Editing a nanobody against a Sphingomonas ACT domain-containing protein

The target is an ACT domain-containing protein from an unclassified Sphingomonas, possibly just one domain of it: MTDPQQITVDFTPGEGAVGRIVGLVERRGFELRGLAMHDRDGRASMTLDLIARDAGRRLDVLDLQLRRLIGVHHVSTSPATDIAQ

The binder is a nanobody that starts as: EVQLVESGGGLVQPGGSLRLSCAASGYTGIFYLMGWYRQAPGKGREFVAAIDYSGRTVYADSVKGRFTISRDNSKNTVYLQMNSLRAEDTAVYYCAAEDQYDPDKDYWGQGTQVTVSS

This is the structural model for those sequences.
Amino acid sequence: MTDPQQITVDFTPGEGAVGRIVGLVERRGFELRGLAMHDRDGRASMTLDLIARDAGRRLDVLDLQLRRLIGVHHVSTSPATDIAQ
Amino acid sequence: EVQLVESGGGLVQPGGSLRLSCAASGYTGIFYLMGWYRQAPGKGREFVAAIDYSGRTVYADSVKGRFTISRDNSKNTVYLQMNSLRAEDTAVYYCAAEDQYDPDKDYWGQGTQVTVSS
């Protein structure tokens, strides 16, 4: 099962924040298929299009795993991935 | 050396209950994320439930309303209360934990068998 899925991460930009988010996602068994980032007024939002590398990988677990990263404030998944900022 | 040891598995009839425990040794911090996965014969490992250090939980849809995950941070122990057990819950259940500081370091237990059969 490899349905494309979307996750959105709201974070404080700078100091390697993008690299930490993308790196964690990949190390947790997701393949990155798309990336969009916007930074407004020191608040950044990154939307990642992901395919799980196996059926045991879940976006709701990835949500919890991402929340531990310094500067990550909110995580959301499809269909609620359209961020109105 | 860090070790996670599962206990509480066994044979139970459909509709019955079991409580799994997973205790850590050799670790002095508080794990960030702790969780349970399971693997039935001939199938891949599947997610069951997870709980972070602050008590936020996630569950697989197949177990919601029947299973409850909890943790005791003072003992580095995670629990899985399994109610209304069904034959499809038969599997080896594995405990997993994420290191307090390293988001890429996981620990895994050796597993405990749960068998639901009449």

All structures and binding outcomes here come from computation, and none has been measured. Residues are numbered sequentially along each chain, not by an antibody scheme.

The site is largely helical and rich in arginine. The binder's Y32 and L33 in CDR1, and R56 and V58 in CDR2, gather around target L64, while framework F47 rests on target R58 and V61. In CDR3, the acidic E98, D104 and D106 form salt bridges with a target patch of R27, R28 and R68. Each mutant is compared with the parent sequence, meaning the best design so far.

The first mutant carries Y59K in CDR2, where the tyrosine hydrogen-bonds through its backbone to target R58. What Y59K does, basically, is boost predicted binding, and it joins the parent sequence. Lysine keeps the backbone bond. Nearby, binder R56 now lies against target I83 and Q85, and binder T57 bonds backbone to backbone with target A84. The benefit seems indirect, coming from a closer fit of CDR2 to the target's C-terminal tail.

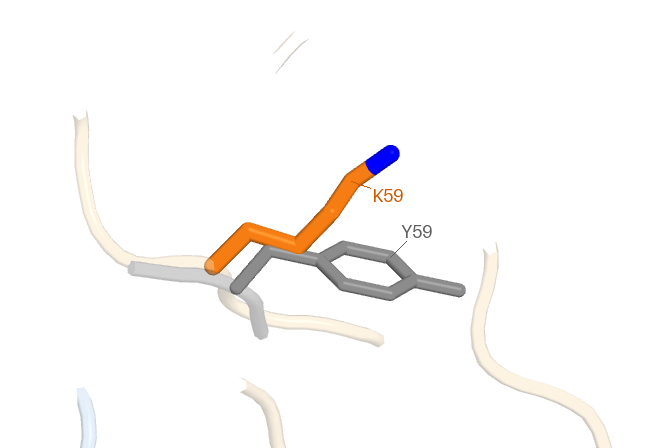
Y59K is shown with the old side chain gray and the new one orange; target residues, blue in these close-ups, are too distant to appear here. Each close-up shows one of several predicted models, with close polar atoms joined by dashes; the description keeps to bonds found in a majority of the models.

P103M+D104R alters CDR3. The proline touches target R68 and L69 and bonds through its backbone to target R28, while the aspartate pairs with target R27. The computed result is weaker binding, so the parent sequence stands. Methionine preserves the proline's contacts, but the new arginine lies against R27 without a salt bridge, and CDR2 loses its recent contacts with the tail. Putting like charges together is a plausible cause, though the edits are not tested separately.

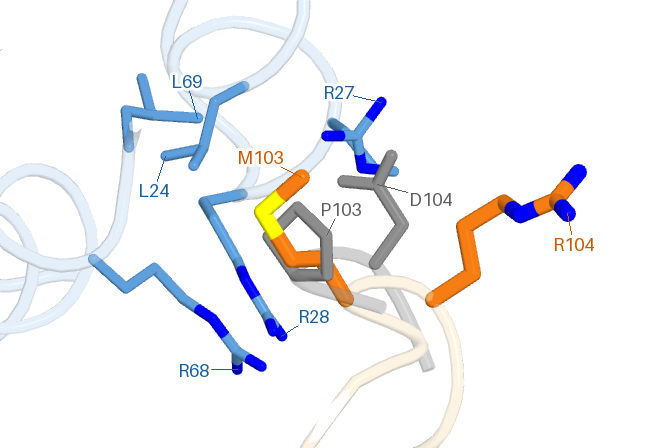
P103M+D104R is shown with target L24, R27, R28, R68 and L69.

D99E+Q100Y replaces CDR3 neighbors whose backbones hydrogen-bond to target R68. Summed up briefly, the prediction is far worse. E99 keeps its bond, whereas Y100 only grazes R68. The aromatic ring may suit this part of the loop poorly, but so small a change in contacts does not account for so large a drop.

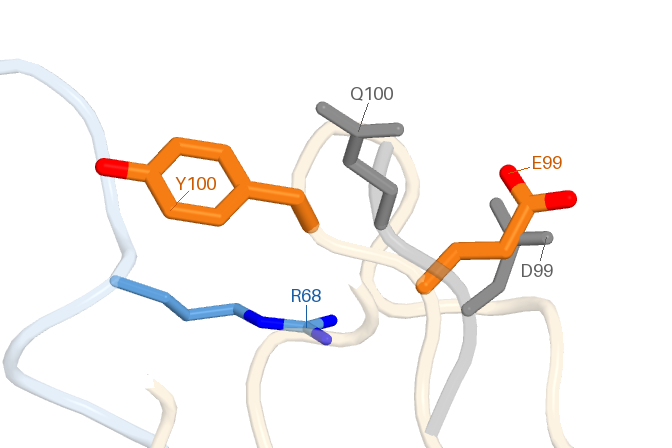
D99E+Q100Y is shown beside target R68.

The binder is next changed by Y32W+G55R. In CDR1, Y32 rests on target L64 and R68 and bonds to the backbone of L64; in CDR2, G55 hardly reaches target A84 and Q85. What follows for predicted binding is impairment. Tryptophan retains the hydrogen bond but shifts its packing from L64 to target R67, and R55 stays peripheral. Some neighbors gain packing, yet binder E98 loses its salt bridge to R68, and contacts with target L69 and Q85 fall away. The larger ring may be rearranging its surroundings, although the added positive charge could also contribute.

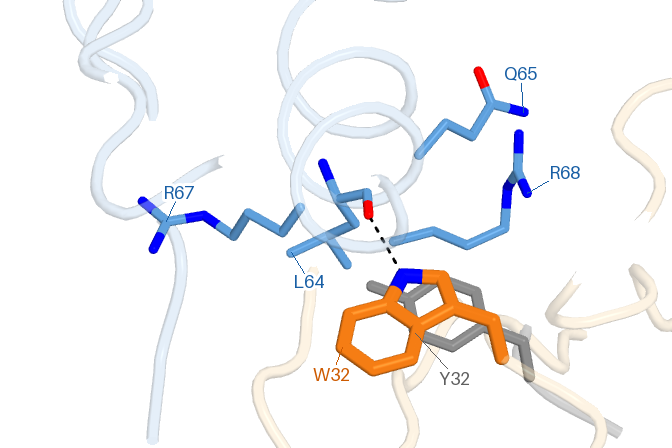
Y32W is shown among target L64, Q65, R67 and R68.

T57I+P103Q changes the CDR2 threonine bonded to the backbone of target A84 and the CDR3 proline lying on target R68 and L69. Carrying these edits, the binder is predicted to be weaker than the parent sequence. I57 makes no lasting contact, binder R56 leaves target I83, and Q103 trades L69 for target L24. A looser hold on the tail may explain the decline, but either edit could be responsible.

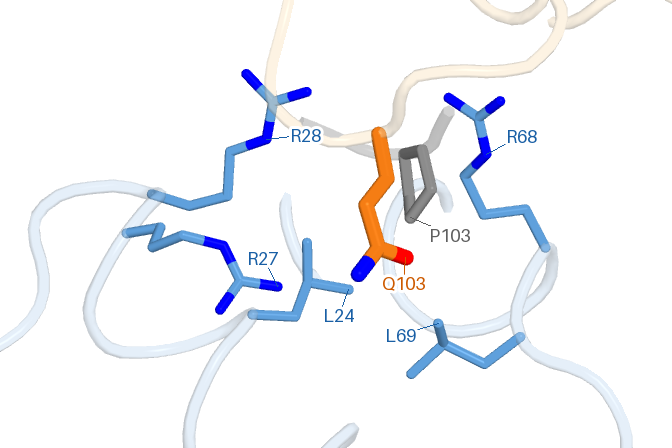
P103Q is shown with target L24, R27, R28, R68 and L69.

V58D+D106T replaces a CDR2 valine nestled against target D60, L64 and I83, and a CDR3 aspartate paired with target R28. What the pair does is sharply reduce predicted binding. The mutant cannot be placed reliably on the target, so its contacts are unknown. Judging from the parent sequence, it would push an acid between hydrophobic side chains and next to another acid, while also giving up a salt bridge.

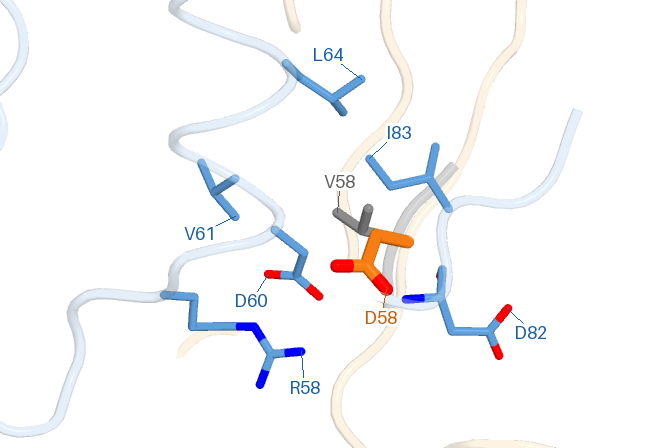
V58D is overlaid on the pose of the parent sequence, with target R58, D60, V61, L64, D82 and I83.

D52Q+Y101K involves marginal positions: D52 in CDR2 just brushes target L64, as Y101 in CDR3 does target R68. The computation gives weaker binding to the target. The replacements are equally marginal, but binder L33 comes off L64, and binder R56 and T57 let go of target I83 and A84. Both edits make the binder more positive, which may be unwelcome here, or they may disturb the shape of the loops.

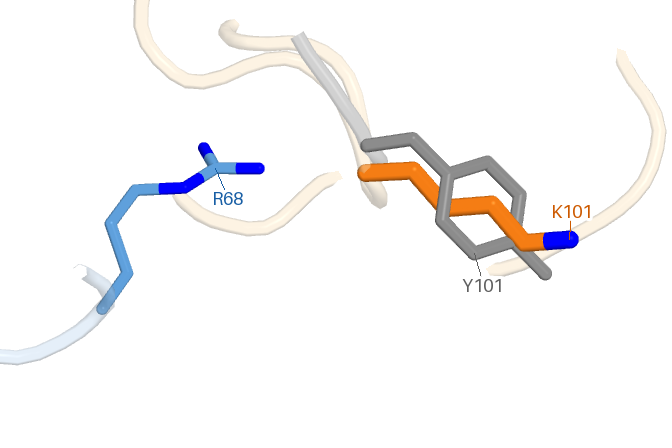
Y101K is shown near target R68.

R56S+E98D shortens two side chains. Binder R56 spans target L64, I83 and Q85, while binder E98 forms salt bridges with target R28 and R68 and both packs against and hydrogen-bonds to target Q65. In short, predicted binding is much worse. Serine finds no stable partner, and its neighbors lose contacts with the tail. Aspartate keeps the bonds to R28 and Q65 but loses the R68 bridge and the Q65 packing. New framework contacts with target G56 evidently do not compensate. Lost reach is a likely problem at either position.

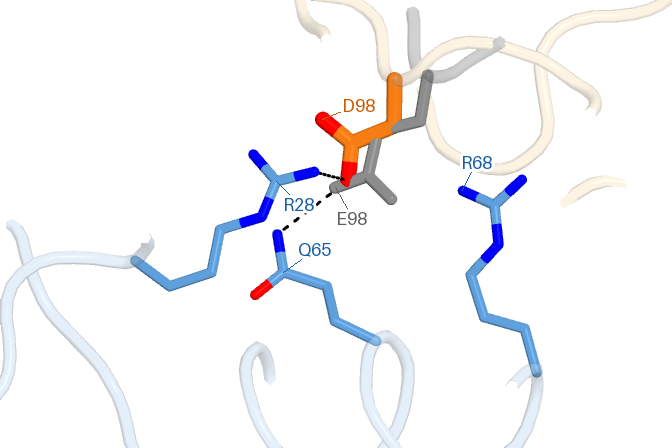
E98D is shown with target R28, Q65 and R68.

The binder is now changed by T57F+P103D, again at the threonine bonded to target A84 and the proline on target R68 and L69. What follows for predicted binding is enhancement, and both edits join Y59K in the parent sequence. F57 keeps the backbone bond and adds packing on target A84 and Q85. D103 keeps the backbone bond to target R28, touches target L24 and R68, and forms a salt bridge with target R27.

Around R68, bonds from binder E98 and D99 give way to bonds from Y32 and Y101, and binder S54 gains a backbone bond to Q85. Unlike the isoleucine and glutamine tried here earlier, this pair offers a flat ring to the tail and a negative charge to the arginine patch. Either or both may supply the gain.

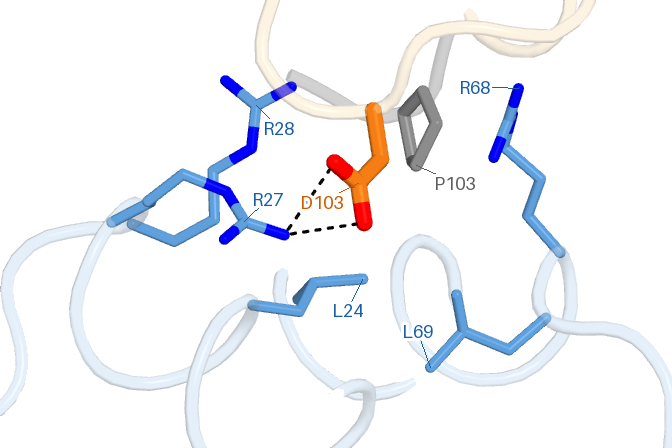
P103D is shown with target L24, R27, R28, R68 and L69.

R56F replaces the CDR2 arginine, which now lies along target L64, R67, I83 and Q85, close to the like charge of R67. Carrying R56F, the binder is expected to be far weaker than the parent sequence. Phenylalanine holds on to I83 alone. Any relief from charge repulsion seems outweighed by losing a long, flexible side chain that reaches both helix and tail.

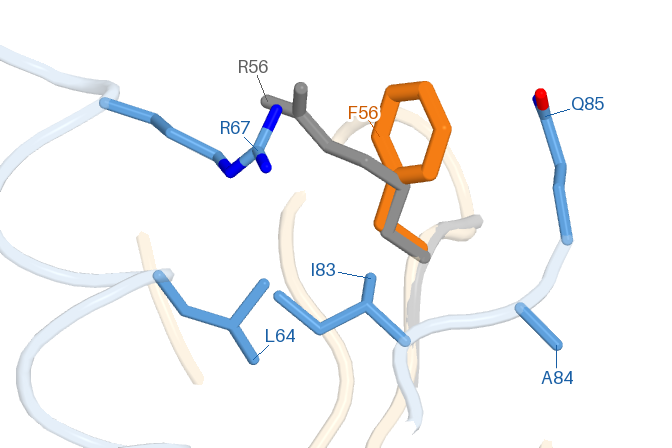
R56F is shown with target L64, R67, I83, A84 and Q85.

Y53I+Q100R changes a CDR2 tyrosine with no persistent target contact and a CDR3 glutamine that by now only skims target R68. What these edits do is strengthen predicted binding, and both enter the parent sequence. I53 remains off the target, R100 hydrogen-bonds through its backbone to R68, and binder D104 loses its packing on target R27 but keeps the salt bridge. Since the new bond uses the backbone, arginine may help through loop shape rather than charge. An indirect contribution from I53 is also possible.

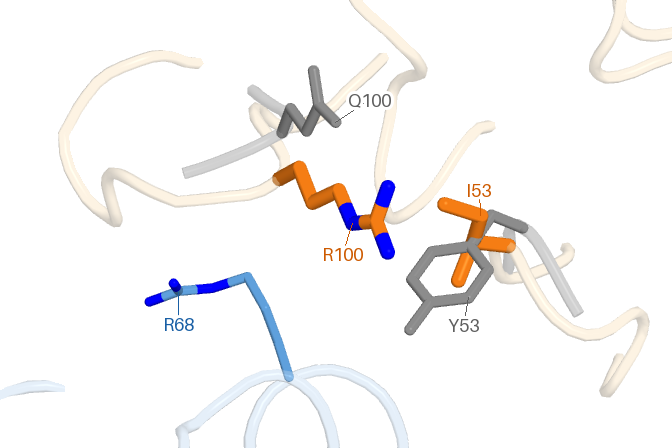
Y53I+Q100R is shown with target R68.

S54K+R56F alters the CDR2 serine whose backbone bonds to target Q85, along with the arginine stretching from target L64 to the tail. The computed outcome is much weaker binding. K54 has no steady partner, F56 scarcely meets L64, and binder F57 and V58 lose target A84 and I83. Binder K59 regains a backbone bond to target R58, but CDR2 appears to peel away from the tail. R56F is damaging enough alone that the effect of S54K is unclear.

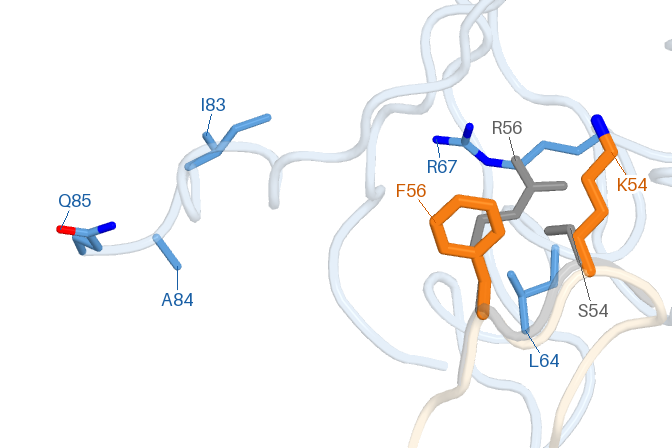
S54K+R56F is shown with target L64, R67, I83, A84 and Q85.

R56F+D102E combines the same arginine replacement with a longer acid at a CDR3 position on the fringe of target R68. Put briefly, the prediction is far worse. E102 stays on the fringe, F56 only brushes target L64, and binder S54, F57 and V58 each lose a contact with the tail. These losses cluster in CDR2, suggesting that R56F is the main cause.

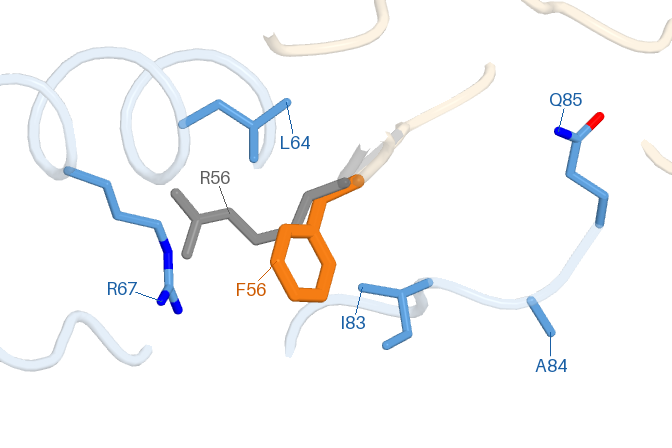
The R56F edit of this pair is shown with target L64, R67, I83, A84 and Q85.

R56F then comes alone, removing the arginine that touches target L64, R67, I83 and Q85 from a parent sequence that now includes Y53I+Q100R. What follows for modelled binding is severe impairment. The ring makes only glancing contact with L64, and binder S54 and F57 lose their bonds to the tail, although binder K59 again bonds to target R58. The preference for arginine over phenylalanine thus holds in both backgrounds.

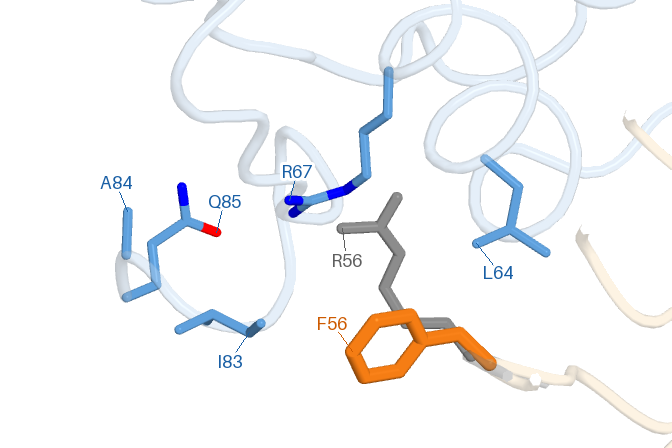
R56F alone is shown beside target L64, R67, I83, A84 and Q85.

Y32H changes the CDR1 tyrosine that lies against target L64 and R68 and hydrogen-bonds to their backbones. Carrying Y32H, the binder is predicted to be weaker than the parent sequence. Histidine keeps only the bond to L64 and the packing on R68. Binder D103 also loses its contacts with target L24 and R28, while binder D104 settles back against target R27. Together with the tryptophan mutant, this suggests that tyrosine has the size and reach this spot favors.

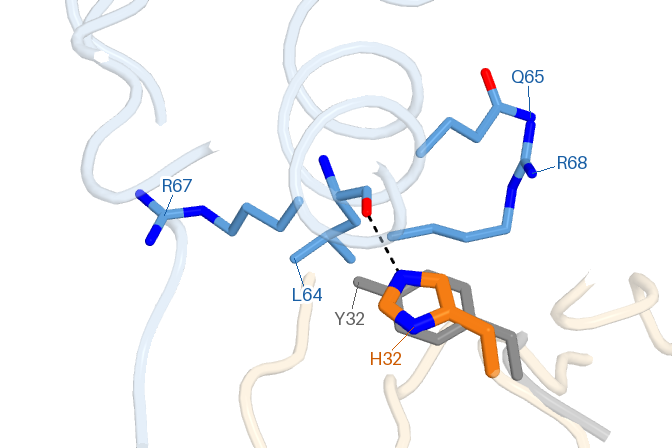
Y32H is shown among target L64, Q65, R67 and R68.

E98D shortens the CDR3 glutamate that pairs with target R28 and both bonds to and rests on target Q65. What E98D does is greatly reduce predicted binding. The salt bridge and hydrogen bond survive, but the packing on Q65 passes to binder L33, and binder Y32 loses its bond to the backbone of target R68. Glutamate's extra methylene may let it reach its partners without straining the loop, though the contacts only partly explain the size of the loss.

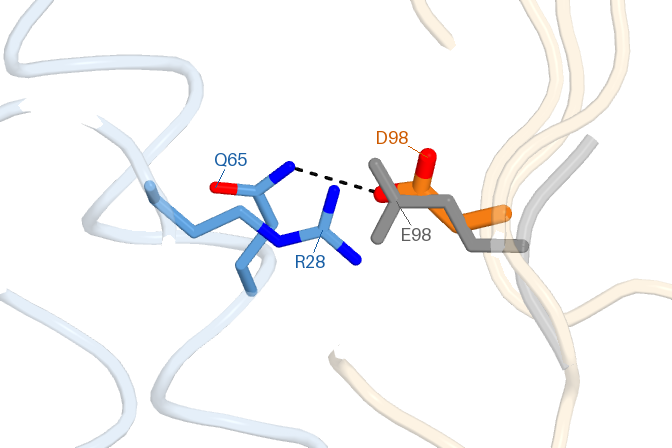
E98D is shown with target R28 and Q65.

The best design overall carries Y53I+T57F+Y59K+Q100R+P103D. It is predicted to bind far better than the starting nanobody, and its interface is modelled with confidence. Its sequence is: EVQLVESGGGLVQPGGSLRLSCAASGYTGIFYLMGWYRQAPGKGREFVAAIDISGRFVKADSVKGRFTISRDNSKNTVYLQMNSLRAEDTAVYYCAAEDRYDDDKDYWGQGTQVTVSS

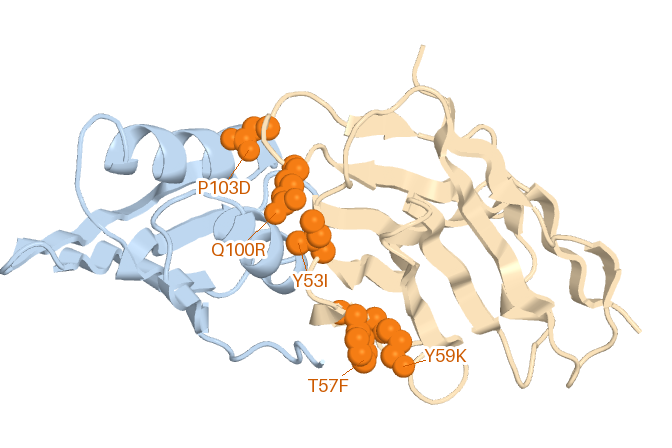
The whole final complex is shown with the target pale blue, the binder pale orange and the side chains that differ from the start as orange spheres.

The predictions favor a binder that meets target R27, R28 and R68 with CDR3 acids: a full-length glutamate at 98 and aspartates at 103, 104 and 106, supported by backbone bonds from R100 and Y101. Around target L64, they favor tyrosine at binder position 32 and a compact hydrophobic residue such as valine at 58. Toward the target's tail, they favor arginine at binder position 56, phenylalanine at 57 and, apparently indirectly, lysine at 59. Single edits support the choices at 32, 56, 59 and 98, while the rest are inferred from paired edits and contacts.

The predictions argue against shortening binder E98, swapping Y32 for a larger or smaller ring, putting an acid at 58, or removing the acids that face the arginine patch. Most consistently, they argue against replacing binder R56, whose reach from helix to tail appears to matter more than the like charge beside it.